# Reading an Antibody Interface on a ChuX/HutX Family Protein

The target is a ChuX/HutX family heme-like substrate-binding protein from Betaproteobacteria; the chain shown may be one domain of it. The binder is an antibody Fv, a heavy and a light variable domain. Structures and binding changes alike are a model's predictions, not observations.

Target sequence: MREDAVEQLLRRAAAIEAPIMVFAGNGGMIQIHTGPVRNVQVVGDWLNVLDPDFNLHLRTDLIAEAWVTRKPGDNGVVSSLELFDERGESLATFFGERKPGRPERAEWVKLLGELPPQEKADVA

Starting design: VH: EVQLVESGGGVVQPGGSLRLSCAASGFTDDISLNHWVRQAPGKGLEWVSVIYWDSSHIYYADSVKGRFSISRDDSKNSLYLQMNSLRTEDTALYYCAKKWASYDSSNPNTYKVKEVWGQGTTVTVSS VL: QSVLTQPPSASGTPGQRVTISCSGSSSDLDIDFVNWYQQLPGTAPKLLIYSALVRASGVPDRFSGSKSGTSASLAISGLQSEDEADYYCAARDYSGGRVFGGGTKLTVL

Backbone model:
């Protein structure tokens, strides 16, 4: 498992000014945030975004799999980072912010392409 | 503490060339954006160019495209601006600036954006 | 080309609150990433606010940023004589370039 992939993504997005979208939800709802990442804080197993207009609190120890996906969209390929727990349930999905009618930002594609590949440790 | 020092400015005739350097000290992170910004005498700030830490993405202001080239050398912790076909309107104080993110000593456990500028190097293009 | 517009000047007396606006000319500008800079005479610019809302380290609490629609504002409360300087907003555009506003000369009366 890539323990720091999401942490690296958020820190790098802030450093290179790459705005993001974050989807979080369950079988009955999805909450969406769009915007920059400004303040990132790690406390124990919690990865936190503590921006004036955005709060995210993510248990990184619960991430079992992280996948980069690329799918066709109306304005070209849309790339995401999808996080899953040990049960295969979605924890969160990250996209680059897109302006209407425009392709995804080049800096987002760069950030995803530079994440370490997902590995799952076999300790059984 | 991160510090930037520009050099390579001078007086040159129109059509001439200069190469500016920006030496960084105290920088230990591997992810940054590196900019050149200029300020003509008595005027405001004008962005010139940016290069990513790995040179994968480079952007230029329209006023300098095709004439200026930004580059970097990790082994010397240095940023460069090669300026060709210089014009009188390129006369300015040229700053380098570095933006990155790291833990903030004033707010422990908080990862924040940092930005440092040099003091600039003067380029004068006149005949 | 995208343009950031600032008032060319602003003024206030010590202790007052002053705001400086920054308006974008096009939707290609990333107003959520507006940075604010202070430039004292004869010195390099210093980052005050990044990503429209967040104070850089070491910047006094009396400086704050806000955003609304396609514009951003810098507010200086408790104005002091050392706040007399030029102030610039800057933003990236969607294509990866950057733009500075024309600057605002703040006079403390």
């Amino acid at each position: 498992m890539r323990e720091d992939a999401v942490e690296q993504l958020l820190r790098r997005a802030a450093a290179i000014e790459a705005p993001i979208m974050v989807f979080a939800g369950n079988g009955g709802m999805i909450q969406i945030h769009t915007g920059p990442v400004r303040n990132v804080q790690v406390v124990g197993d919690w990865l936190n975004v503590l921006d004036p207009d955005f709060n995210l609190h993510l248990r990184t120890d619960l991430i079992a799999e992280a996948w980069v996906t690329r799918k066709p969209g109306d304005n070209g390929v849309v790339s995401s980072l999808e996080l899953f727990d040990e049960r295969g349930e979605s924890l969160a999905t990250f996209f680059g912010e897109r302006k209407p009618g425009r392709p995804e930002r080049a800096e987002w594609v760069k950030l995803l392409g530079e994440l370490p590949p997902q590995e799952k440790a076999d300790v059984a | 503490e991160v510090q930037l020092v520009e050099s390579g400015g001078g007086v040159v005739q129109p059509g001439g060339s200069l190469r500016l350097s920006c030496a960084a000290s105290g920088f230990t992170d591997d992810i940054s954006l590196n900019h050149w910004v200029r300020q003509a005498p008595g005027k405001g700030l004008e962005w010139v160019s940016v290069i990513y830490w790995d040179s994968s993405h480079i952007y230029y202001a329209d006023s300098v495209k095709g004439r200026f080239s930004i580059s970097r050398d990790d082994s010397k912790n240095s940023l460069y601006l090669q300026m060709n076909s210089l014009r009188t309107e390129d006369t300015a104080l040229y700053y380098c600036a570095k933006k990155w993110a790291s833990y903030d000593s004033s707010n422990p456990n908080t990862y924040k954006v940092k930005e440092v500028w040099g003091q600039g190097t003067t380029v004068t293009v006149s005949s | 080309q995208s343009v950031l517009t600032q008032p060319p000047s602003a003024s206030g007396t010590p202790g007052q609150r002053v705001t400086i606006s920054c308006s974008g000319s096009s939707s290609d500008l990333d107003i959520d990433f507006v940075n604010w800079y202070q430039q004292l005479p004869g010195t390099a610019p210093k980052l005050l606010i990044y990503s429209a809302l967040v104070r850089a380290s070491g910047v006094p609490d009396r400086f704050s940023g806000s955003k609304s629609g396609t514009s951003a504002s810098l507010a200086i409360s408790g104005l002091q004589s050392e706040d007399e300087a030029d102030y610039y907003c800057a933003a990236r555009d969607y294509s990866g370039g950057r733009v500075f506003g024309g600057g605002t000369k703040l006079t403390v009366l």

Binder residues carry the prefix H: or L:; residues without a prefix belong to the target. Numbering runs sequentially along each chain.

In the starting model, the heavy chain covers the target's helices. H:Leu33 and H:Trp53 lie against Ile16, H:Asp54 forms a salt bridge with Lys110, and H:Lys99 forms one with Glu17. H:Tyr111 rests on Arg11 and Val40. The light chain covers nearby loops: L:Phe33 sits among Glu17, Ala18, Pro19 and Pro36, L:Leu53 touches Arg38, Pro52 and Asp53, and L:Tyr94 lies against Lys99, Arg102 and Arg105. Each mutant below is built on the running best, which at first is this design.

## 1. H:Tyr59Arg/L:Tyr94Ala

Q: One mutation is in CDR-H2, the other in CDR-L3. What happens when both tyrosines go?

A: The mutant is predicted to be strongly deleterious, so the starting design remains the running best. H:Tyr59 made only slight contact with Ala106, whereas L:Tyr94 lay across Lys99, Arg102 and Arg105 and hydrogen-bonded to the backbone of Pro103. The model finds no reliable placement for the mutant. Losing the large ring at L:94 is a likely contributor, though the two mutations are not separated.

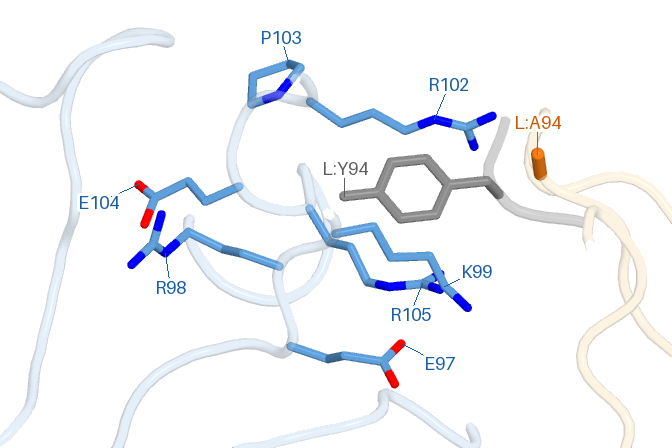
L:Tyr94Ala near Lys99, Arg102, Pro103 and Arg105, with the old side chain gray, the new one orange and the target blue. Here and below, any dashes link polar atoms that lie close in one sampled model; the text counts only contacts that most of the models share.

## 2. H:Tyr52Asn/H:Tyr111Arg/L:Phe33Tyr

Q: Three aromatic positions change, in CDR-H2, CDR-H3 and CDR-L1. Does the interface tolerate it?

A: Computed binding goes down, and the running best is unchanged. H:Tyr52 leaves Lys110, and H:Asn52 touches Ile16 instead. H:Arg111 loses Val40 and comes close to Arg11, a like charge that probably repels it. L:Tyr33 gains a hydrogen bond to Glu97 but gives up Glu17 and Ala18. The whole pose shifts, so no single mutation can be blamed.

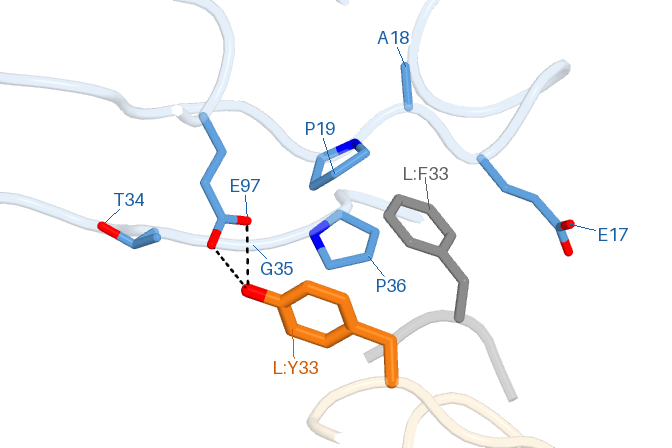
L:Phe33Tyr, drawn with Glu17, Ala18, Pro19, Pro36 and Glu97.

## 3. H:Ile31Val/H:Ala101Trp/L:Tyr94Gln

Q: This mutant trims a CDR-H1 side chain, enlarges one in CDR-H3 and replaces the CDR-L3 tyrosine. What follows?

A: It is predicted to diminish binding by a large margin, and the running best stays. H:Ile31 had rested on Arg12, H:Ala101 on Ala15, and L:Tyr94 on its three basic neighbors. No dependable pose emerges to show what replaces those contacts. One plausible problem is bulk, since tryptophan is far larger than the alanine it replaces, but the mutations were made together.

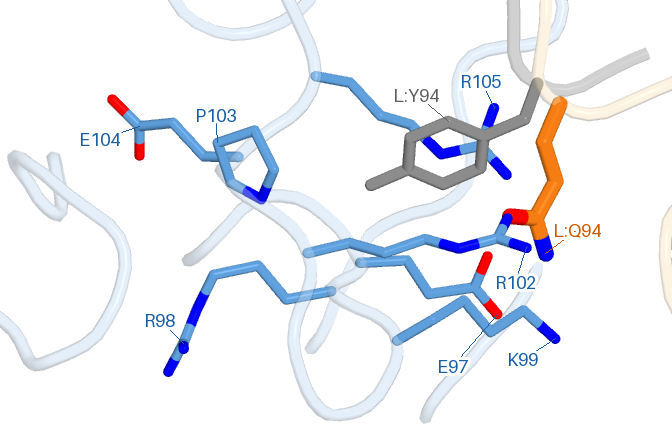
L:Tyr94Gln, drawn with Lys99, Arg102, Pro103 and Arg105.

## 4. H:Leu33Phe/H:Tyr103Lys/L:Ser27Ile

Q: Here the mutations fall in CDR-H1, CDR-H3 and CDR-L1. Better or worse?

A: The modelled interface deteriorates, and the running best holds. H:Phe33 still lies against Ile16, and L:Ile27 keeps the hydrogen bond from its own backbone to Lys99. H:Tyr103, however, had hydrogen-bonded to Arg11, and H:Lys103 has no steady target contact. A positive lysine is probably a poor partner for a positive arginine. Nearby, H:Lys99 also loses its packing against Glu17.

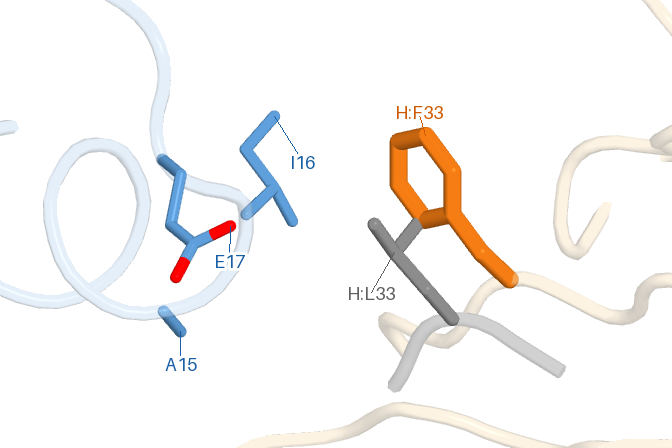
H:Leu33Phe, drawn with Ala15, Ile16 and Glu17.

## 5. H:Tyr103Ala/L:Phe33Tyr

Q: Position H:103 changes again, now to alanine, alongside a repeat of the CDR-L1 mutation. What is the result?

A: This too is predicted to be deleterious, leaving the running best in place. H:Ala103 cannot replace the tyrosine's hydrogen bond to Arg11. L:Tyr33 again reaches Glu97 while losing Glu17 and Ala18. New contacts appear elsewhere, including a salt bridge from H:Asp29 to Arg11, yet they do not compensate. The lost polar contact at H:103 may matter, but its share is unknown.

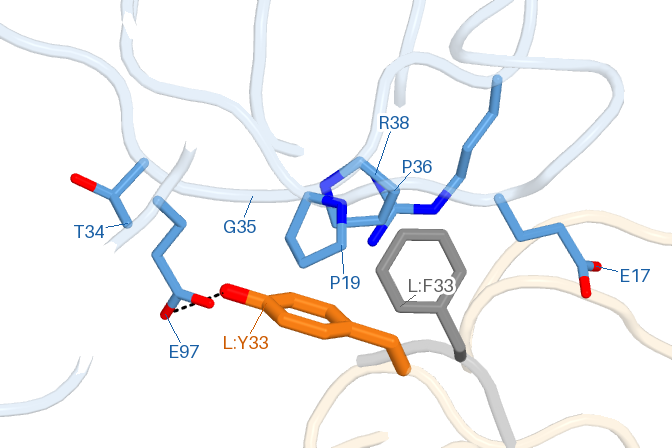
L:Phe33Tyr, drawn with Glu17, Pro19, Pro36 and Glu97.

## 6. H:Trp53Tyr/H:Asp54Trp

Q: Two neighbors in CDR-H2 change, and the tryptophan in effect moves one position along. Is that equivalent?

A: Far from it: computed binding goes down sharply, and the running best stands. H:Trp53 had covered Ile16 and Lys110, while H:Asp54 paired with Lys110 but also sat near the like-charged Glu114. The mutant has no trustworthy pose. A bulky ring at H:54 may not fit where a small side chain did.

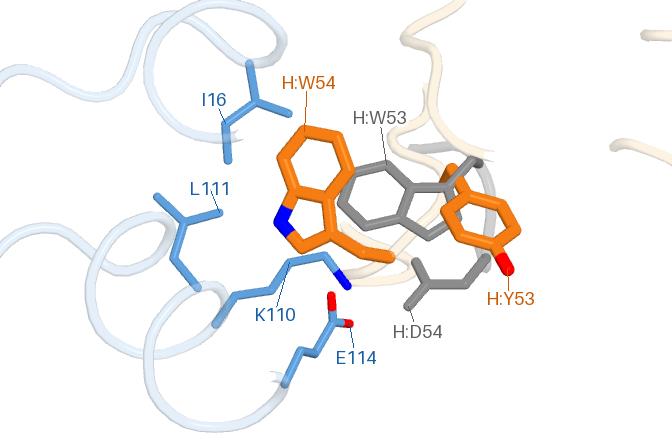
H:Trp53Tyr and H:Asp54Trp laid onto the earlier pose, with Ile16, Lys110, Leu111 and Glu114.

## 7. L:Ser27Gly/L:Asp30Ser/L:Tyr50Leu

Q: All three mutations are in the light chain, two in CDR-L1 and one at a framework position. What do they do?

A: They are predicted to diminish binding, so none is carried forward. L:Gly27 keeps its backbone hydrogen bond to Lys99. L:Asp30 had formed salt bridges with Lys99 and Arg105, and L:Ser30 has no steady contact. L:Leu50 touches Arg38 only lightly where the tyrosine rested firmly. Losing a negative charge beside two basic residues is a reasonable partial explanation.

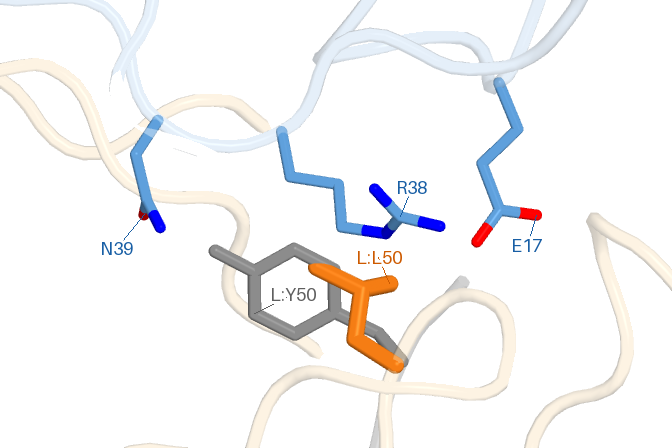
L:Tyr50Leu, drawn with Glu17, Arg38 and Asn39.

## 8. H:Asp54Glu/H:Asn109Leu/L:Leu53Asp

Q: One mutation preserves charge, one removes polarity and one adds charge, in CDR-H2, CDR-H3 and CDR-L2. How does the mutant fare?

A: The modelled interface deteriorates badly, and the running best is kept. H:Asp54 had bridged to Lys110, H:Asn109 touched Gln41, and L:Leu53 packed against Arg38, Pro52 and Asp53. None of the replacements can be placed with confidence. An aspartate at L:53 would bring negative charge toward Asp53, a possible penalty, but the trial cannot isolate it.

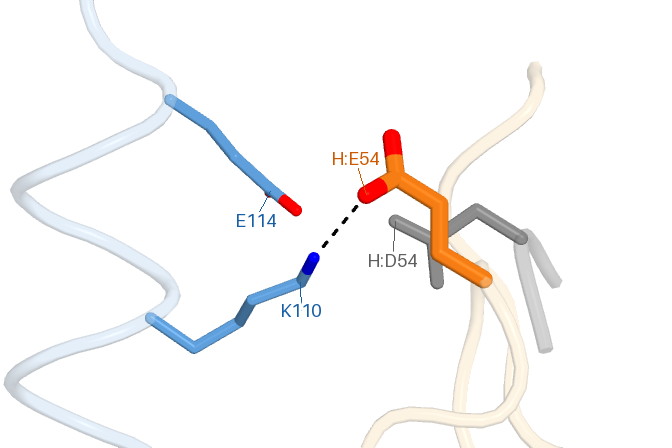
H:Asp54Glu, drawn with Lys110 and Glu114.

## 9. H:Leu33Met/H:Tyr111Thr

Q: A CDR-H1 leucine becomes methionine, and the CDR-H3 tyrosine becomes threonine. What changes?

A: Computed binding falls, and the running best survives. H:Met33 keeps Ile16 and adds Glu17, so its own contacts look sound. H:Thr111 hydrogen-bonds to Arg11 but loses the packing on Val40 and the backbone-to-backbone hydrogen bond there. Threonine is probably too small to cover what tyrosine covered.

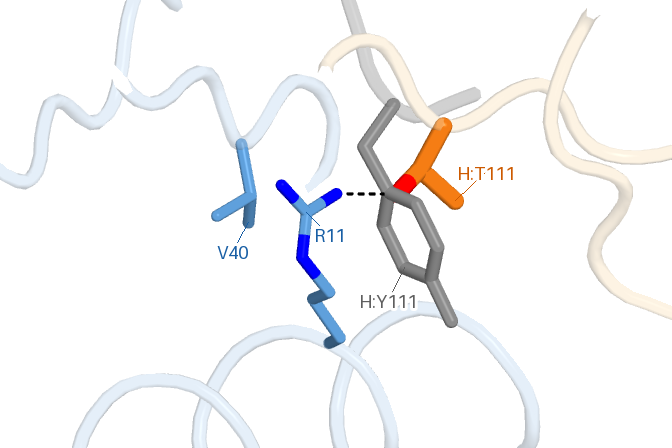
H:Tyr111Thr, drawn with Arg11 and Val40.

## 10. H:His57Asp/H:Ala101Leu/H:Tyr111Asp

Q: Two new aspartates face a surface rich in basic residues, and H:101 grows to leucine. Does added charge help?

A: Not in this combination, which is predicted to be deleterious; the running best remains. H:Asp57 does pair with Lys110, H:Asp111 pairs with Arg11, and H:Leu101 touches both Arg11 and Ala15. But H:111 again loses Val40, and H:Lys99 loses its packing on Glu17. The new charge pairs apparently do not repay the lost aromatic contact.

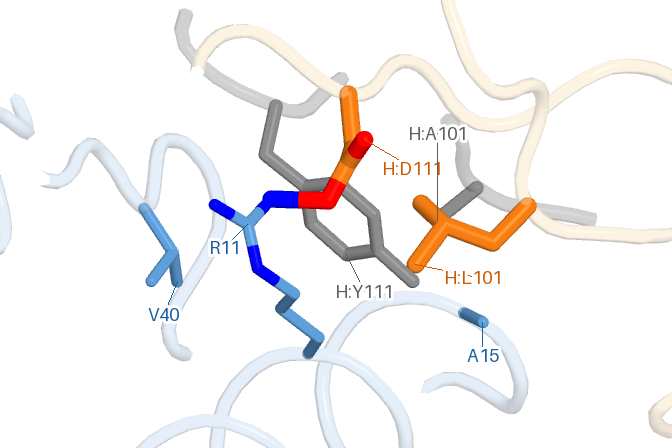
H:Ala101Leu and H:Tyr111Asp, drawn with Arg11, Ala15 and Val40.

## 11. H:Tyr52Phe/H:Tyr111His/L:Arg92Lys

Q: These are conservative mutations, in CDR-H2, CDR-H3 and CDR-L3. Is conservative enough?

A: The mutant is still predicted to weaken binding, and the running best does not change. H:Phe52 stays on Lys110. H:His111 keeps Arg11 and the backbone link to Val40, but no longer packs on Val40. L:Lys92 keeps its salt bridge with Glu107 yet loses the side-chain hydrogen bond to the backbone of Glu17. Lysine has fewer hydrogen-bonding groups than arginine, which may contribute.

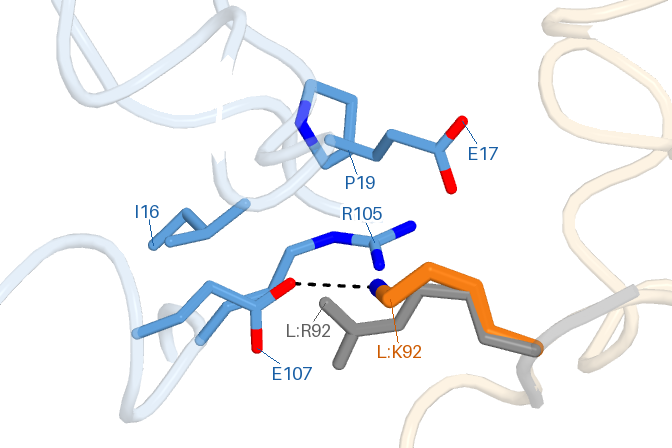
L:Arg92Lys, drawn with Glu17, Pro19, Arg105 and Glu107.

## 12. H:Asp54Ser/H:Lys99Arg

Q: CDR-H2 loses a charge, while CDR-H3 swaps one basic residue for another. What is the effect?

A: The mutant is predicted to be beneficial, and both mutations enter the running best. H:Ser54 gives up the salt bridge with Lys110, but also the unfavorable closeness to Glu114. H:Arg99 keeps its salt bridge with Glu17 and adds side-chain hydrogen bonds to the backbone of Ala14 and Ala15. H:Trp53 gains Leu111 and Glu114. Arginine's extra hydrogen-bonding capacity is a likely help, though credit cannot be divided.

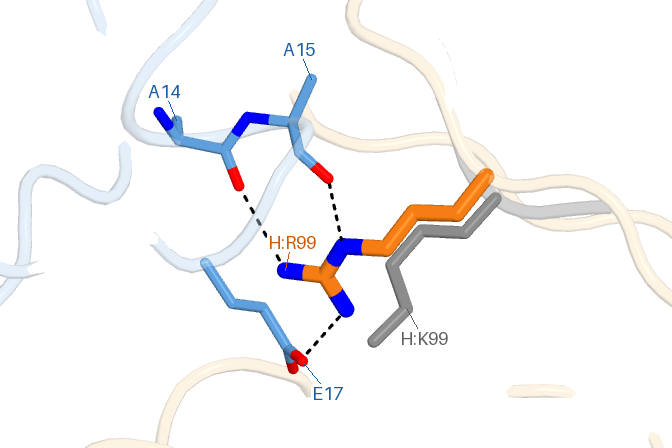
H:Lys99Arg, drawn with Ala14, Ala15 and Glu17.

## 13. H:Ile31Tyr/H:Thr110Arg/H:Lys112Arg

Q: Built on the new running best, this mutant enlarges one CDR-H1 and two CDR-H3 side chains. Does it gain?

A: No, computed binding goes down, and all three mutations are dropped. H:Tyr31 keeps Arg12 and adds a hydrogen bond to Glu114. H:Arg110 makes only glancing contact, much as the threonine did, and H:Arg112 loses the lysine's packing on Asn39. H:Tyr111 trades a hydrogen bond with Arg11 for one with Glu7. These mixed contacts do not clearly explain the result.

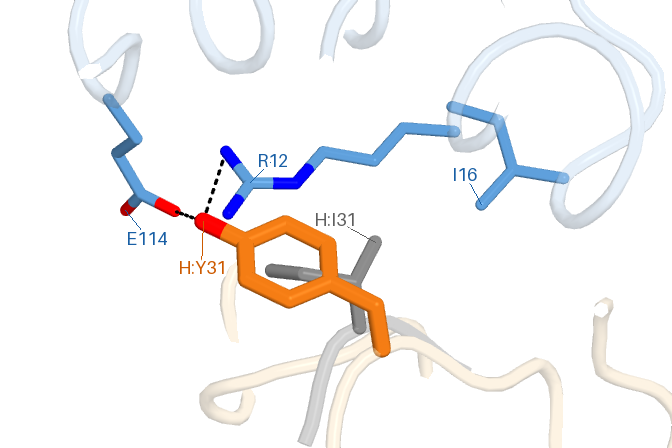
H:Ile31Tyr, drawn with Arg12, Ile16 and Glu114.

## 14. H:Val113Phe/L:Asp32Ile/L:Phe33Tyr

Q: The CDR-L1 tyrosine returns with a new neighbor, plus a larger CDR-H3 side chain. What is the outcome?

A: The model predicts a large loss of binding, and the running best is retained. H:Phe113 moves from Ala14 to Ala15. L:Ile32 escapes the like charge of Asp53 but loses Pro36. L:Tyr33 loses Glu17, this time without a hydrogen bond to Glu97. Tyrosine's added polarity may suit this largely nonpolar pocket poorly, but the contacts do not account for so large a drop.

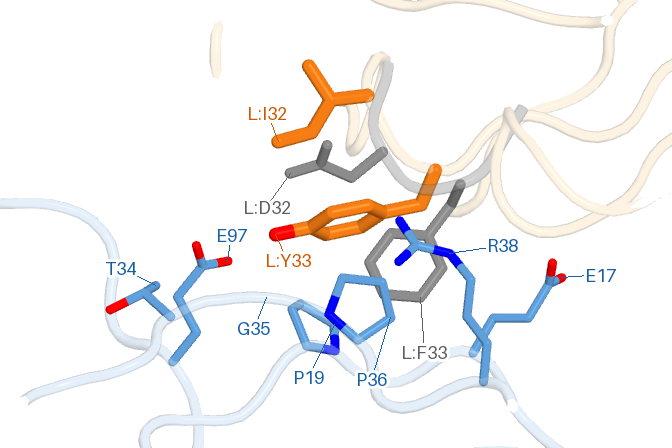
L:Asp32Ile and L:Phe33Tyr, drawn with Glu17, Pro19, Pro36 and Arg38.

## 15. H:Ile58Lys/H:Asn109Arg/L:Val54Met

Q: Two basic residues appear, in CDR-H2 and CDR-H3, with a longer side chain in CDR-L2. Help or harm?

A: The modelled interface improves, and all three mutations are carried forward. H:Arg109 forms a salt bridge with Glu7, packs on Val42 and keeps the backbone link there. H:Lys58, like the isoleucine, has no steady contact. L:Met54 stays on Arg38 but leaves Asn39. The new pairing of opposite charges at H:109 offers the clearest rationale, not proof.

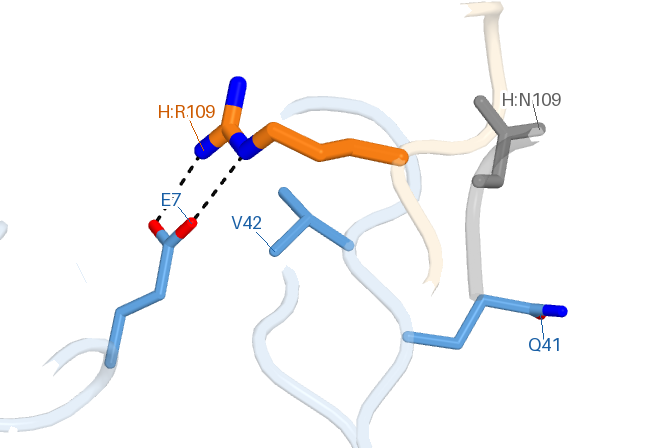
H:Asn109Arg, drawn with Glu7, Gln41 and Val42.

## 16. H:Tyr52Asn/L:Ser51Arg/L:Tyr94Gly

Q: CDR-H2 and CDR-L3 each lose a tyrosine, and CDR-L2 gains an arginine. What should be expected?

A: The mutant is predicted to be strongly deleterious, so the running best stands. H:Tyr52 had touched Ile16 and Glu107, L:Ser51 sat on Pro36 and Arg38, and L:Tyr94 spanned Lys99, Arg102 and Arg105. The model offers no credible pose. L:Arg51 would put positive charge near Arg38, a plausible but unisolated fault.

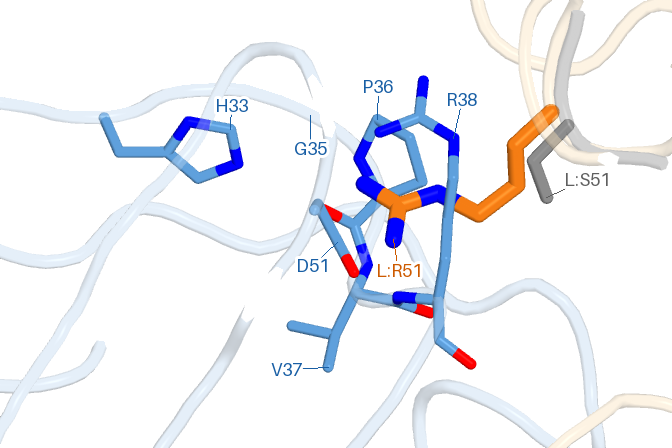
L:Ser51Arg laid onto the earlier pose, with Pro36, Arg38 and Asp51.

## 17. H:His57Leu/L:Met54Ile/L:Ser95Asp

Q: CDR-H2 gains a nonpolar side chain, CDR-L2 a branched one and CDR-L3 an acid. Where does this lead?

A: It is predicted to boost binding, and the three mutations join the running best. H:Leu57 loses a hydrogen bond to the backbone of Ala106 but now packs on Ala106, Glu107 and Lys110. L:Ile54 keeps Arg38 and adds Pro52. L:Asp95, where serine had no steady contact, forms a salt bridge with Arg102. That opposite-charge pair probably helps, although its share is unresolved.

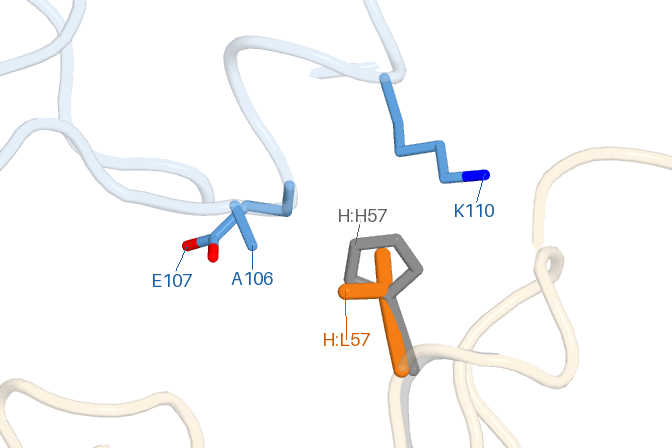
H:His57Leu, drawn with Ala106, Glu107 and Lys110.

## The overall best

This last mutant is the overall best, with computed binding far above the starting design's. It carries H:Asp54Ser, H:His57Leu, H:Ile58Lys, H:Lys99Arg, H:Asn109Arg, L:Val54Ile and L:Ser95Asp.

Final design: VH: EVQLVESGGGVVQPGGSLRLSCAASGFTDDISLNHWVRQAPGKGLEWVSVIYWSSSLKYYADSVKGRFSISRDDSKNSLYLQMNSLRTEDTALYYCAKRWASYDSSNPRTYKVKEVWGQGTTVTVSS VL: QSVLTQPPSASGTPGQRVTISCSGSSSDLDIDFVNWYQQLPGTAPKLLIYSALIRASGVPDRFSGSKSGTSASLAISGLQSEDEADYYCAARDYDGGRVFGGGTKLTVL

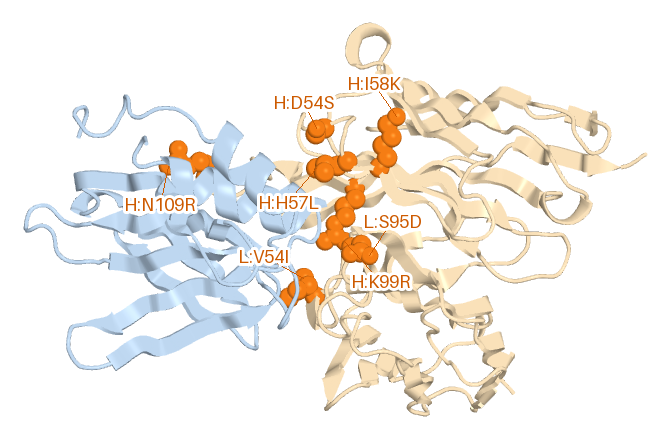
The whole final complex, with the target pale blue, the binder pale orange and the side chains that differ from the start as orange spheres.

## What this target wants from a binder

The predictions favor aromatic side chains at three positions. H:111 wants tyrosine: arginine, threonine, aspartate and histidine all lose its packing on Val40, and all appear in weaker mutants. L:94 wants tyrosine over its basic neighbors, since alanine, glutamine and glycine all appear in mutants with large losses. L:33 favors phenylalanine over tyrosine. Every one of these tests included other mutations, so the lessons are strong hints, not isolated effects.

Charge pays where it meets its opposite. Arginine suits H:99 beside Glu17 and H:109 beside Glu7, and aspartate suits L:95 beside Arg102. Charge alone is not enough, as aspartate at H:111 shows.

In CDR-H2, the predictions favor tryptophan at H:53, a small serine at H:54 rather than glutamate or tryptophan, and leucine at H:57. In CDR-L2, leucine at L:53 and isoleucine at L:54 fit around Arg38 and Pro52.

What to avoid, with the same caution, is bulk at H:101, positive charge at L:51 near Arg38, and negative charge at L:53 near Asp53.